User: What is the target, and where does the binder sit on it?

Target: MEGSESLTDILFSWSLQDILNENLYQHKVENIPESFQSVQDHFGSYSYPLLDDTRTQLHSSMETMDRAPYGKVISVEELNPYGTKLYDIKVDCWRNLSTDCSKGPYKILPGDVFVLADTRPETVSDLQKLGSSWAFLVVTEVSQNKNEDDRTALHFKVKASKVFEVNHSIHTSLFMVFLLNIAPYIRIWKAMHMSGGASATWKLYTTLPWTHVTNV

Starting binder: GSSDDELKEILRIVLFLIIILLRQALRRSSSSDDSDDYREMIRRISAIDEDDDASPDEMLSIIEEAYNRFKGNKDIKNPAEFAIVVFKRAVN

Folding the sequences together gives this model.
């Protein structure tokens, strides 16, 4: 039983063909019984709909990479413990910032997913041509120091789907292209798969008289 | 945390589950009027979910509206409809 796999690890396990496959999870989305044995069983029943929506939104974001924010990587440092695919990354600047949005400059947030590649992909076809030479990045931490204007949204920590050759990044161009933020999916995934009832979500849910499972 | 913070956390989970349901309904829908209704509700829920200052009352209000508009909808085939019904009754 694989009770501890994170949503990020599942996303990293998807091939491009998996992401493009509309049927990857669709046939596993089923009606839920009228009652549940526990609140954890209730939330767990949304696993396939959640995965299917994650895949679908990831696919959609890949179709619009030509309009996505992107930046050139200027440094990569592997974080301790080594071999865990955790990196500290700096980018030069963000490009493709839309003026059609009323929002300010692009802000990096935890849960942001990027494509990392040595060319800037614009379409799914570009990713297909790259074969295995691109990776996903998921942002894990962004600086809490909002007073560093020249470093805002340019320096952050990521988990990567593949191990990087850090020295090779000095001699080749590397680009990060934004796809989507998966923090809401991670939040739900954790609520579904955390054991015990100690989380704020679980604790609140179990104190409501209507939510008790009747077949226990 | 405070009870308001804990309530907000579960409400944001419910909001996003509703978004997932409506996106599933969009994929199944053959009606442009129904699709427009799903897109509009997704847009409104997303705006509230993105607002860090949204109150629990705002979150509960749109959850109730979504439930009332889409209960028994033929394009919504999965457990999140059932969860919305259970959660709404438990909170009220």
């Amino acid at each position: 039983m694989e009770g501890s796999e994170s949503l990020t690890d599942i996303l990293f396990s998807w091939s491009l063909q998996d992401i493009l496959n509309e049927n990857l999870y669709q046939h596993k989305v089923e009606n839920i019984p009228e009652s549940f044995q526990s609140v954890q069983d209730h939330f767990g029943s949304y696993s396939y709909p959640l995965l299917d929506d994650t895949r679908t939104q990831l696919h959609s974001s890949m179709e619009t990479m030509d309009r996505a924010p992107y930046g050139k990587v200027i440094s990569v440092e592997e974080l301790n413990p080594y071999g865990t695919k955790l990196y500290d990354i700096k980018v030069d600047c963000w490009r493709n910032l839309s003026t059609d949005c009323s929002k300010g400059p692009y802000k990096i947030l935890p849960g942001d997913v990027f494509v990392l590649a040595d060319t800037r992909p614009e379409t799914v076809s570009d990713l297909q041509k790259l074969g295995s030479s691109w990776a996903f990045l998921v942002v894990t931490e962004v600086s809490q120091n909002k007073n560093e204007d020249d470093r805002t949204a340019l320096h952050f920590k990521v988990k990567a789907s593949k191990v990087f050759e850090v020295n090779h990044s000095i001699h080749t161009s590397l680009f990060m292209v934004f796809l989507l933020n998966i923090a809401p999916y991670i939040r739900i995934w954790k609520a579904m798969h955390m054991s015990g009832g100690a989380s704020a979500t679980w604790k609140l849910y179990t104190t409501l008289p209507w939510t008790h499972v009747t077949n226990v | 945390g405070s009870s308001d913070d804990e309530l907000k956390e579960i409400l944001r989970i419910v909001l996003f589950l509703i978004i997932i349901l409506l996106r599933q309904a969009l994929r199944r829908s053959s009606s442009s009027d129904d699709s427009d209704d799903y897109r509009e509700m997704i847009r409104r829920i997303s705006a509230i979910d993105e607002d860090d200052d949204a109150s629990p009352d705002e979150m509960l209000s749109i959850i109730e509206e979504a439930y009332n508009r889409f209960k028994g909808n033929k394009d919504i085939k999965n457990p999140a409809e059932f969860a919305i019904v259970v959660f709404k009754r438990a909170v009220n």

Advisor: The target is a DUF6469 domain-containing protein from Prunus, possibly just one domain of it. The site is largely helical, with nonpolar residues such as Tyr46, Leu50 and Ile188, charged ones such as Asp52, Asp53 and Arg187, and flanking loops. The 92-residue minibinder meets it with helices 1 and 4. All structures and binding outcomes here are computed predictions, not measurements.

User: The first trial swaps the binder's isoleucine 20 to lysine and arginine 89 to phenylalanine. Ile20 rests on target Pro49, Leu50 and Asp53, and Arg89 on target Trp210. Would predicted binding differ from the start?

Advisor: Yes, it is far weaker, and the swaps are dropped. No reliable pose emerges. Burying a charge against Pro49 and Leu50 could be costly, but this trial cannot separate the two swaps.

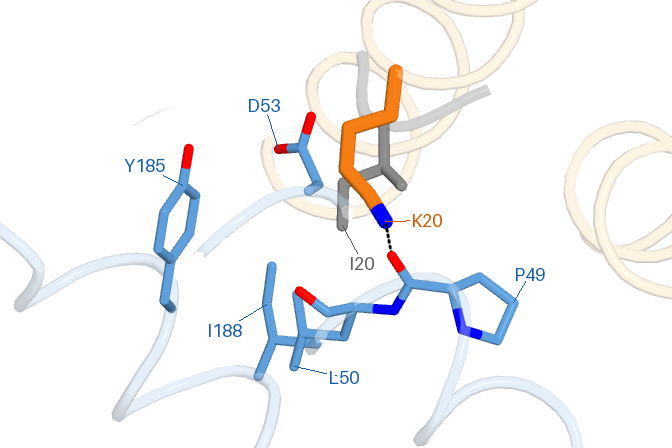
Isoleucine 20 to lysine near target Pro49, Leu50 and Asp53, with the old side chain gray, the new one orange and target residues blue. Each close-up shows one of several predicted models, with close polar atoms joined by dashes; only those that persist from model to model count as bonds in the text.

User: Binder Leu17 touches target Tyr46 and Ile188. How does leucine 17 to valine change predicted binding?

Advisor: It leaves it about as is, so leucine stays. Valine keeps Ile188 but loses Tyr46, and the pose shifts. A smaller nonpolar side chain seems tolerable here.

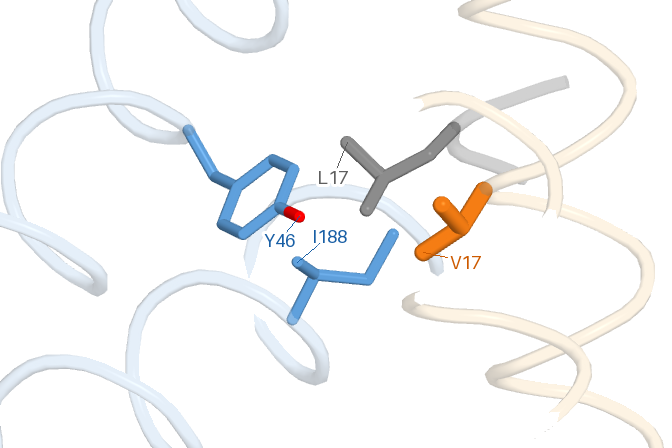
Leucine 17 to valine, with target Tyr46 and Ile188.

User: Binder Arg27 hydrogen-bonds to target Gln26 and Thr56 and forms a salt bridge with Asp52, though it lies near the positive Arg55. Would arginine 27 to tyrosine give a stronger or weaker predicted binder?

Advisor: Weaker, so arginine stays. Tyrosine only grazes target Glu22, and in the shifted pose binder Gln24 also loses its hydrogen bond to Asp52. The lost polar links probably outweigh any relief from repulsion.

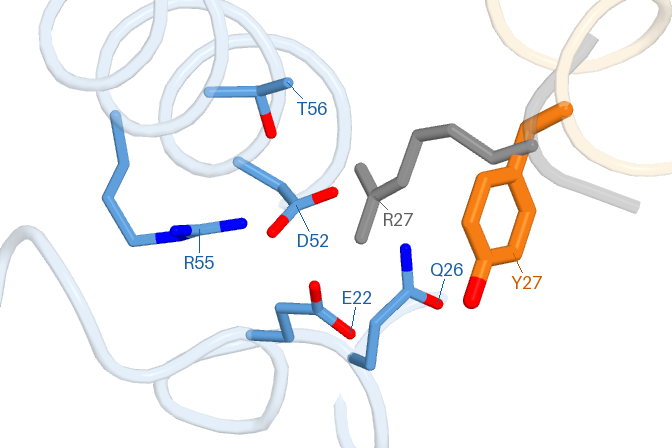
Arginine 27 to tyrosine, with target Glu22, Gln26, Asp52, Arg55 and Thr56.

User: Binder Glu9 forms a salt bridge with target Arg187, and Ile20 again starts on its patch around target Leu50. True or false: glutamate 9 to serine with isoleucine 20 to lysine strengthens predicted binding.

Advisor: False; it gets far weaker, and neither is kept. Again there is no trustworthy pose. Lys20 is common to both collapses, making it the likely cause, though it is never tested alone.

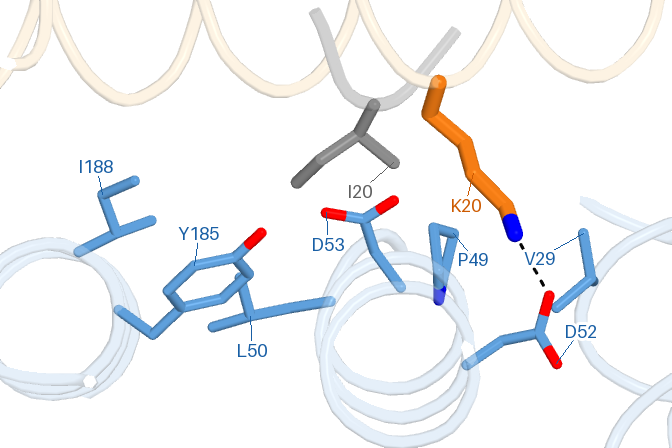
Isoleucine 20 to lysine, with target residues including Pro49, Leu50, Asp53 and Tyr185.

User: Binder Phe82 lies against target Glu34, while Val91 has no lasting contact. Would phenylalanine 82 to tryptophan with valine 91 to asparagine alter predicted binding?

Advisor: Yes, it is stronger, and this becomes the best design so far. The pose shifts, with Trp82 meeting target Val39 and Trp210, and binder Leu17 reaching target Phe43. Asn91 stays off the interface. The larger ring may bury more nonpolar surface, but the credit belongs to the pair.

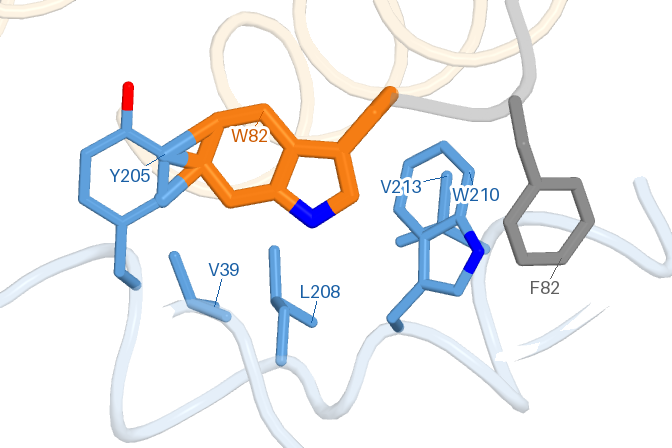
Phenylalanine 82 to tryptophan, the old binder overlaid on the new pose, with target residues including Val39, Leu208 and Trp210.

User: Binder Lys88 has no regular partner on the target. What does lysine 88 to tyrosine do to predicted binding?

Advisor: It erodes it, so lysine stays. Tyrosine reaches target Leu204 and the pose moves. The added contacts don't explain the decline.

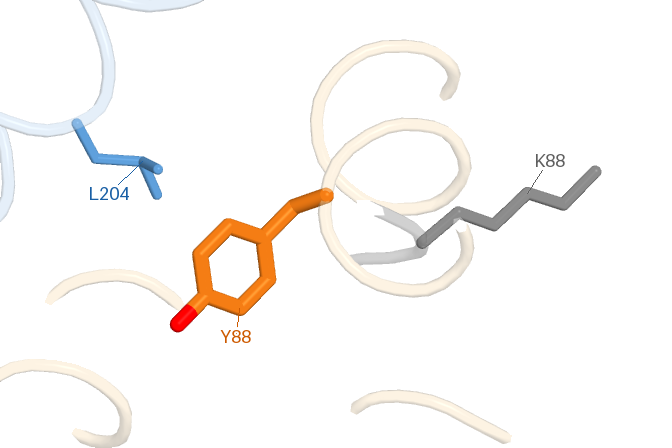
Lysine 88 to tyrosine, with target Leu204.

User: Binder Lys77 also lacks a stable contact. With lysine 77 to methionine, is the predicted binder stronger or weaker?

Advisor: Neither; it is comparable, and the swap is left out. Binder Lys74 and Asp75 pick up contacts with target Glu34 and Ile32, but methionine finds no partner, which may be why it matters little.

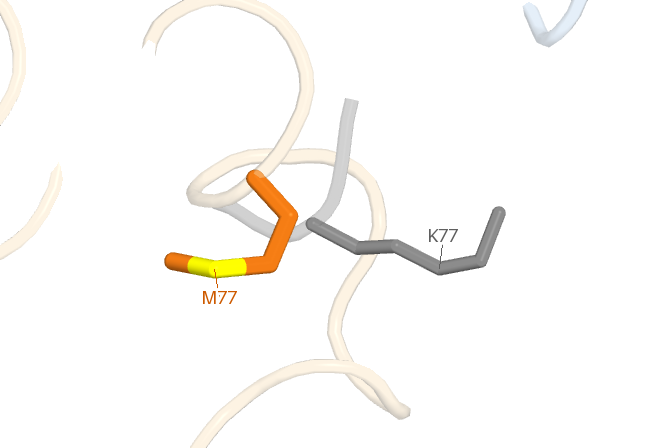
Lysine 77 to methionine, with no target residue near enough to draw.

User: Binder Asn78 just brushes target Pro33. True or false: asparagine 78 to isoleucine strengthens predicted binding.

Advisor: True, it improves, and this is now the best design so far. Ile78 settles on target Ile32, plausibly a better match for a nonpolar side chain than for an amide. As the pose adjusts, binder Trp82 reaches target Leu208, and binder Asp75 and Arg89 hydrogen-bond to the target backbone at Ile32 and Thr207.

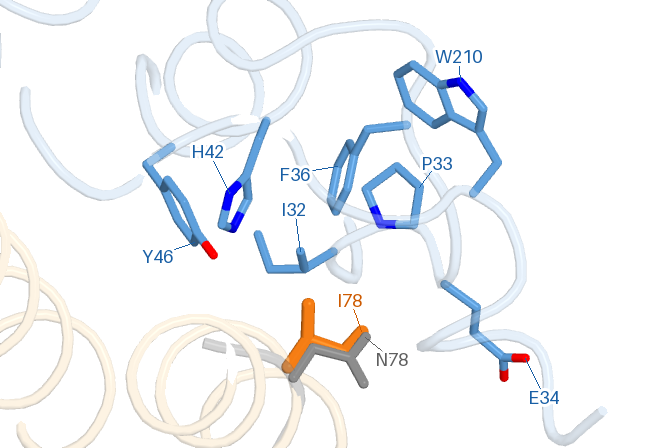
Asparagine 78 to isoleucine, with target residues including Ile32, Pro33 and Phe36.

User: Binder Leu17 now leans on target Tyr46. Would leucine 17 to methionine make the modelled binding any different?

Advisor: Yes, weaker, so leucine remains. Methionine adds target Ile188 and Met192, but the pose shifts: binder Glu6 loses target Ser199 and Thr201, and binder Ile10 loses target Trp202. Since valine was tolerated earlier, the extra length may be what displaces helix 1.

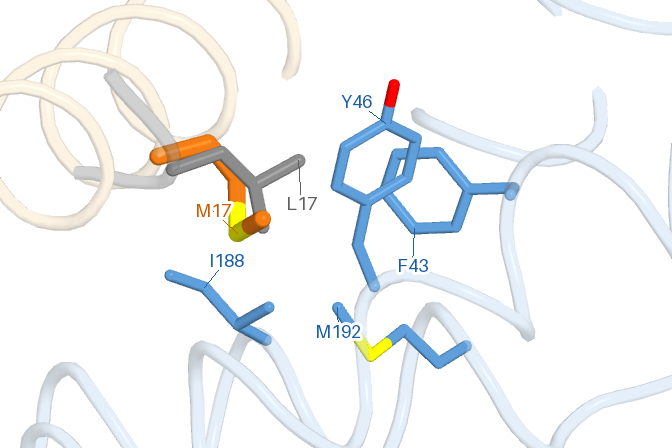
Leucine 17 to methionine, with target Phe43, Tyr46, Ile188 and Met192.

User: Neither Ala80 nor Lys88 of the binder consistently touches the target now. How does alanine 80 to glycine with lysine 88 to tyrosine affect predicted binding?

Advisor: It erodes it, and both are dropped. Gly80 finds no partner, Tyr88 skims target Tyr205, and the shifted pose loses those same Glu6 and Ile10 contacts. Glycine can loosen a helix, but Tyr88 was already unfavorable alone.

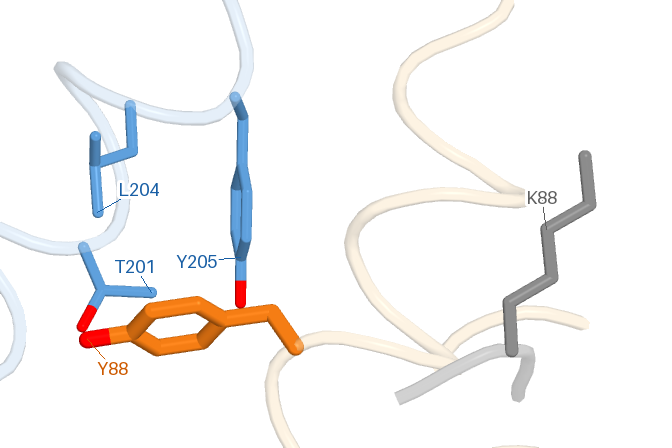
Lysine 88 to tyrosine, the old binder overlaid on the new pose, with target Thr201, Leu204 and Tyr205.

User: Binder Glu81 lightly touches target His212. Would glutamate 81 to aspartate make a stronger or weaker predicted binder?

Advisor: Neither; it is much as before, so glutamate stays. The shorter acid loses that touch, which was probably worth little. Elsewhere, binder Trp82 leaves target Leu208 while binder Leu21 meets target Ile32.

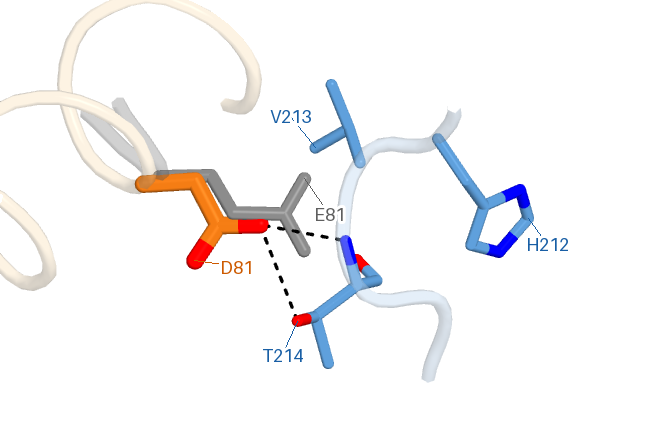
Glutamate 81 to aspartate, with target His212, Val213 and Thr214.

User: Binder Val14 and Ile84 have no persistent target contacts. True or false: valine 14 to tyrosine with isoleucine 84 to valine strengthens predicted binding.

Advisor: False; it weakens, and neither is kept. The new residues also stay off the target, yet binder Trp82 loses target Thr206 and Leu208, and binder Glu6 loses target Thr201. Altered packing within the binder is one possible cause.

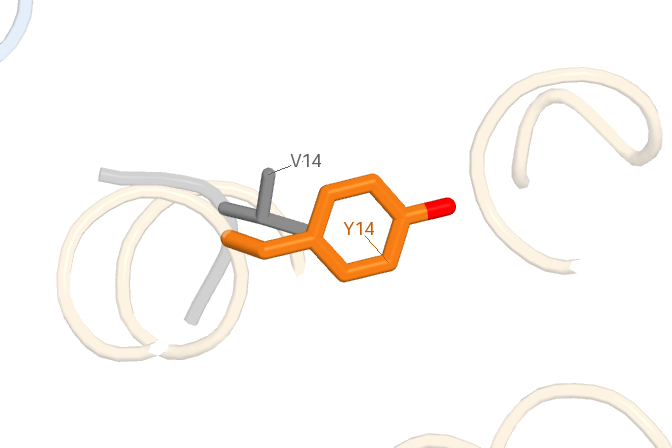
Valine 14 to tyrosine, with no target residue within drawing range.

User: Binder Glu9 no longer has a steady partner in the best design so far. Would glutamate 9 to lysine change predicted binding?

Advisor: No, essentially not, so glutamate stays. Lysine lies against target Trp202. Charge here seems to matter little in this pose.

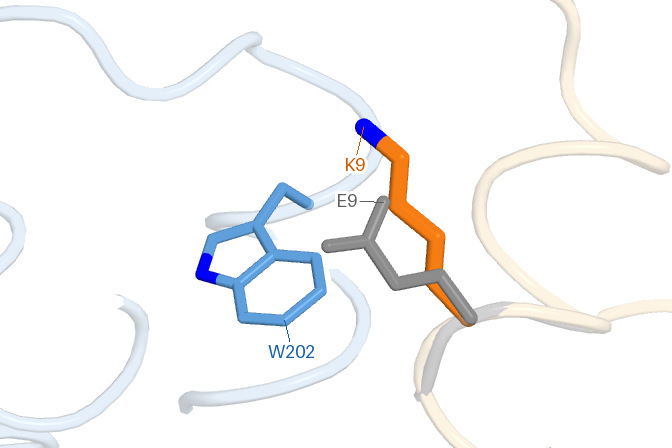
Glutamate 9 to lysine, with target Trp202.

User: Take binder Ile84 and Lys88, both without firm target contacts. What do isoleucine 84 to valine and lysine 88 to tyrosine together do to predicted binding?

Advisor: They erode it and are dropped. Val84 meets target Val213 and Tyr88 meets target Leu208, but the pose shifts, breaking binder Lys74's salt bridge to target Glu34 and hydrogen bonds from binder Glu6 and Asp75. Every design with Tyr88 moves, suggesting the ring favors a poorer fit, although Val84 may contribute here.

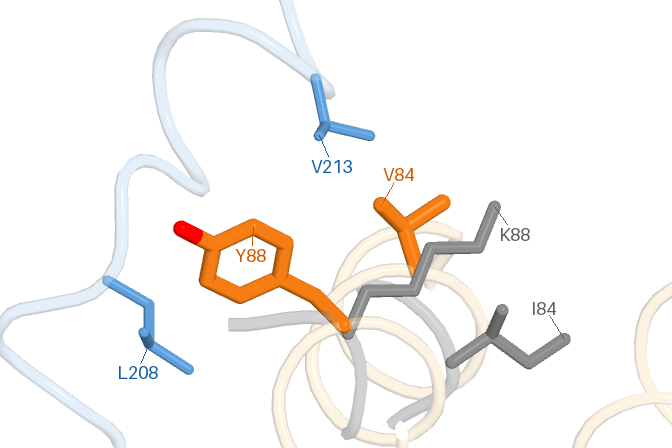
Isoleucine 84 to valine and lysine 88 to tyrosine, with target Leu208 and Val213.

User: Binder Pro79 sits on target Tyr46. Would proline 79 to glutamate give a stronger or weaker predicted binder?

Advisor: Neither; it is comparable, so proline stays. Glutamate hydrogen-bonds to target His42 and Tyr46, but binder Ile78 loses target Ile32 and binder Gln24 loses target Asp52. The gains and losses may cancel.

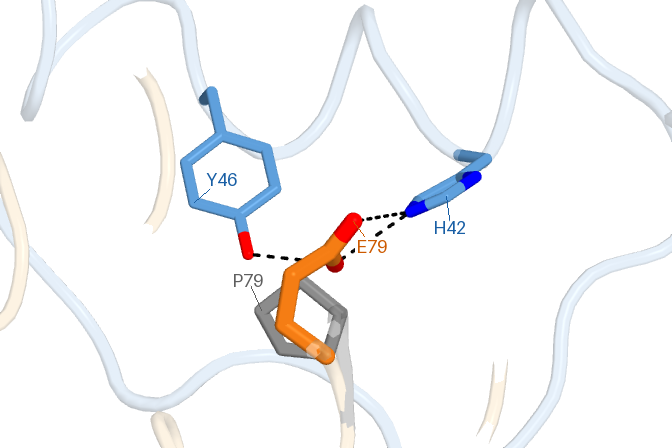
Proline 79 to glutamate, with target His42 and Tyr46.

User: Binder Val85 makes no lasting target contact. True or false: valine 85 to threonine strengthens predicted binding.

Advisor: False; it is essentially unchanged, and valine stays. Threonine touches target Leu208, but its similar shape presumably disturbs little.

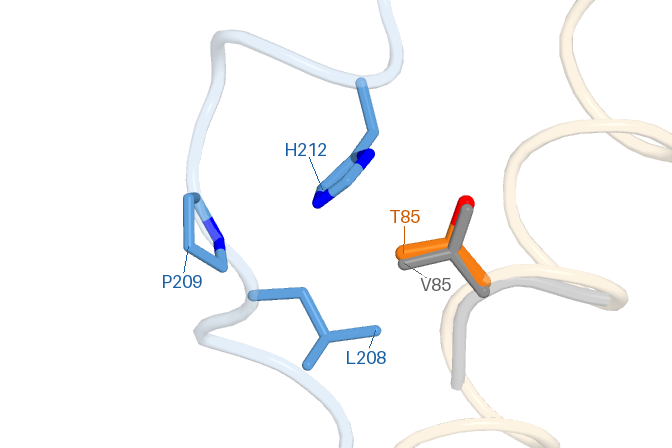
Valine 85 to threonine, with target Leu208, Pro209 and His212.

User: Binder Glu9 has no steady partner, and Pro79 rests on target Tyr46. Would glutamate 9 to aspartate with proline 79 to lysine alter predicted binding?

Advisor: Yes, it is weaker, so neither is kept. Asp9 finds no partner, Lys79 only grazes Tyr46, and the shifted pose loses binder Glu6 and Ile10 contacts at target Ser199, Thr201 and Trp202. Lysine may suit the spot less than proline or glutamate, but Asp9 cannot be excluded.

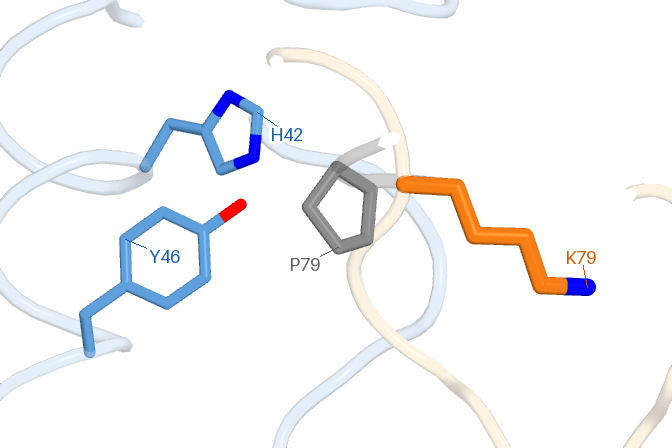
Proline 79 to lysine, with target His42 and Tyr46.

User: Which design is best overall?

Advisor: The one carrying asparagine 78 to isoleucine, phenylalanine 82 to tryptophan and valine 91 to asparagine. It is predicted to bind far better than the start, with a confidently modelled interface.

Final binder: GSSDDELKEILRIVLFLIIILLRQALRRSSSSDDSDDYREMIRRISAIDEDDDASPDEMLSIIEEAYNRFKGNKDIKIPAEWAIVVFKRANN

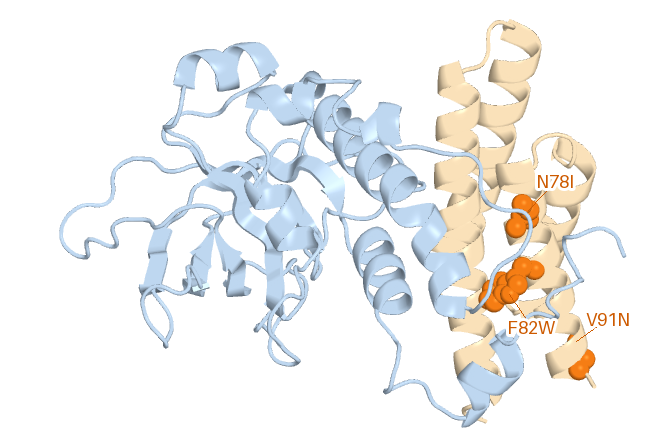
The final complex, with the target pale blue, the binder pale orange and side chains that differ from the start as orange spheres.

User: What does this target want from a binder?

Advisor: The predictions favor a nonpolar face on binder helix 1: Ile10 against target Trp202 and Tyr205, Phe16 against Pro184, Tyr185 and Ile188, a modestly sized residue at 17 by Tyr46, and Ile20 on Pro49 and Leu50. Polar links frame it, with binder Arg23 and Arg27 pairing with target Asp53 and Asp52, and binder Glu6 hydrogen-bonding to target Ser199.

On helix 4, they favor a nonpolar residue at 78 against target Ile32. The best design also has a large aromatic at 82, among target His42, Phe43, Thr206 and Leu208, though that swap is only tested alongside Asn91. Binder positions 9, 77, 81 and 85 tolerate the single swaps tried, and 79 accepts glutamate.

They disfavor methionine at binder position 17, tyrosine at 27 or 88, and probably lysine at 20. A new contact often brings no predicted gain, especially when the binder shifts and gives up existing ones.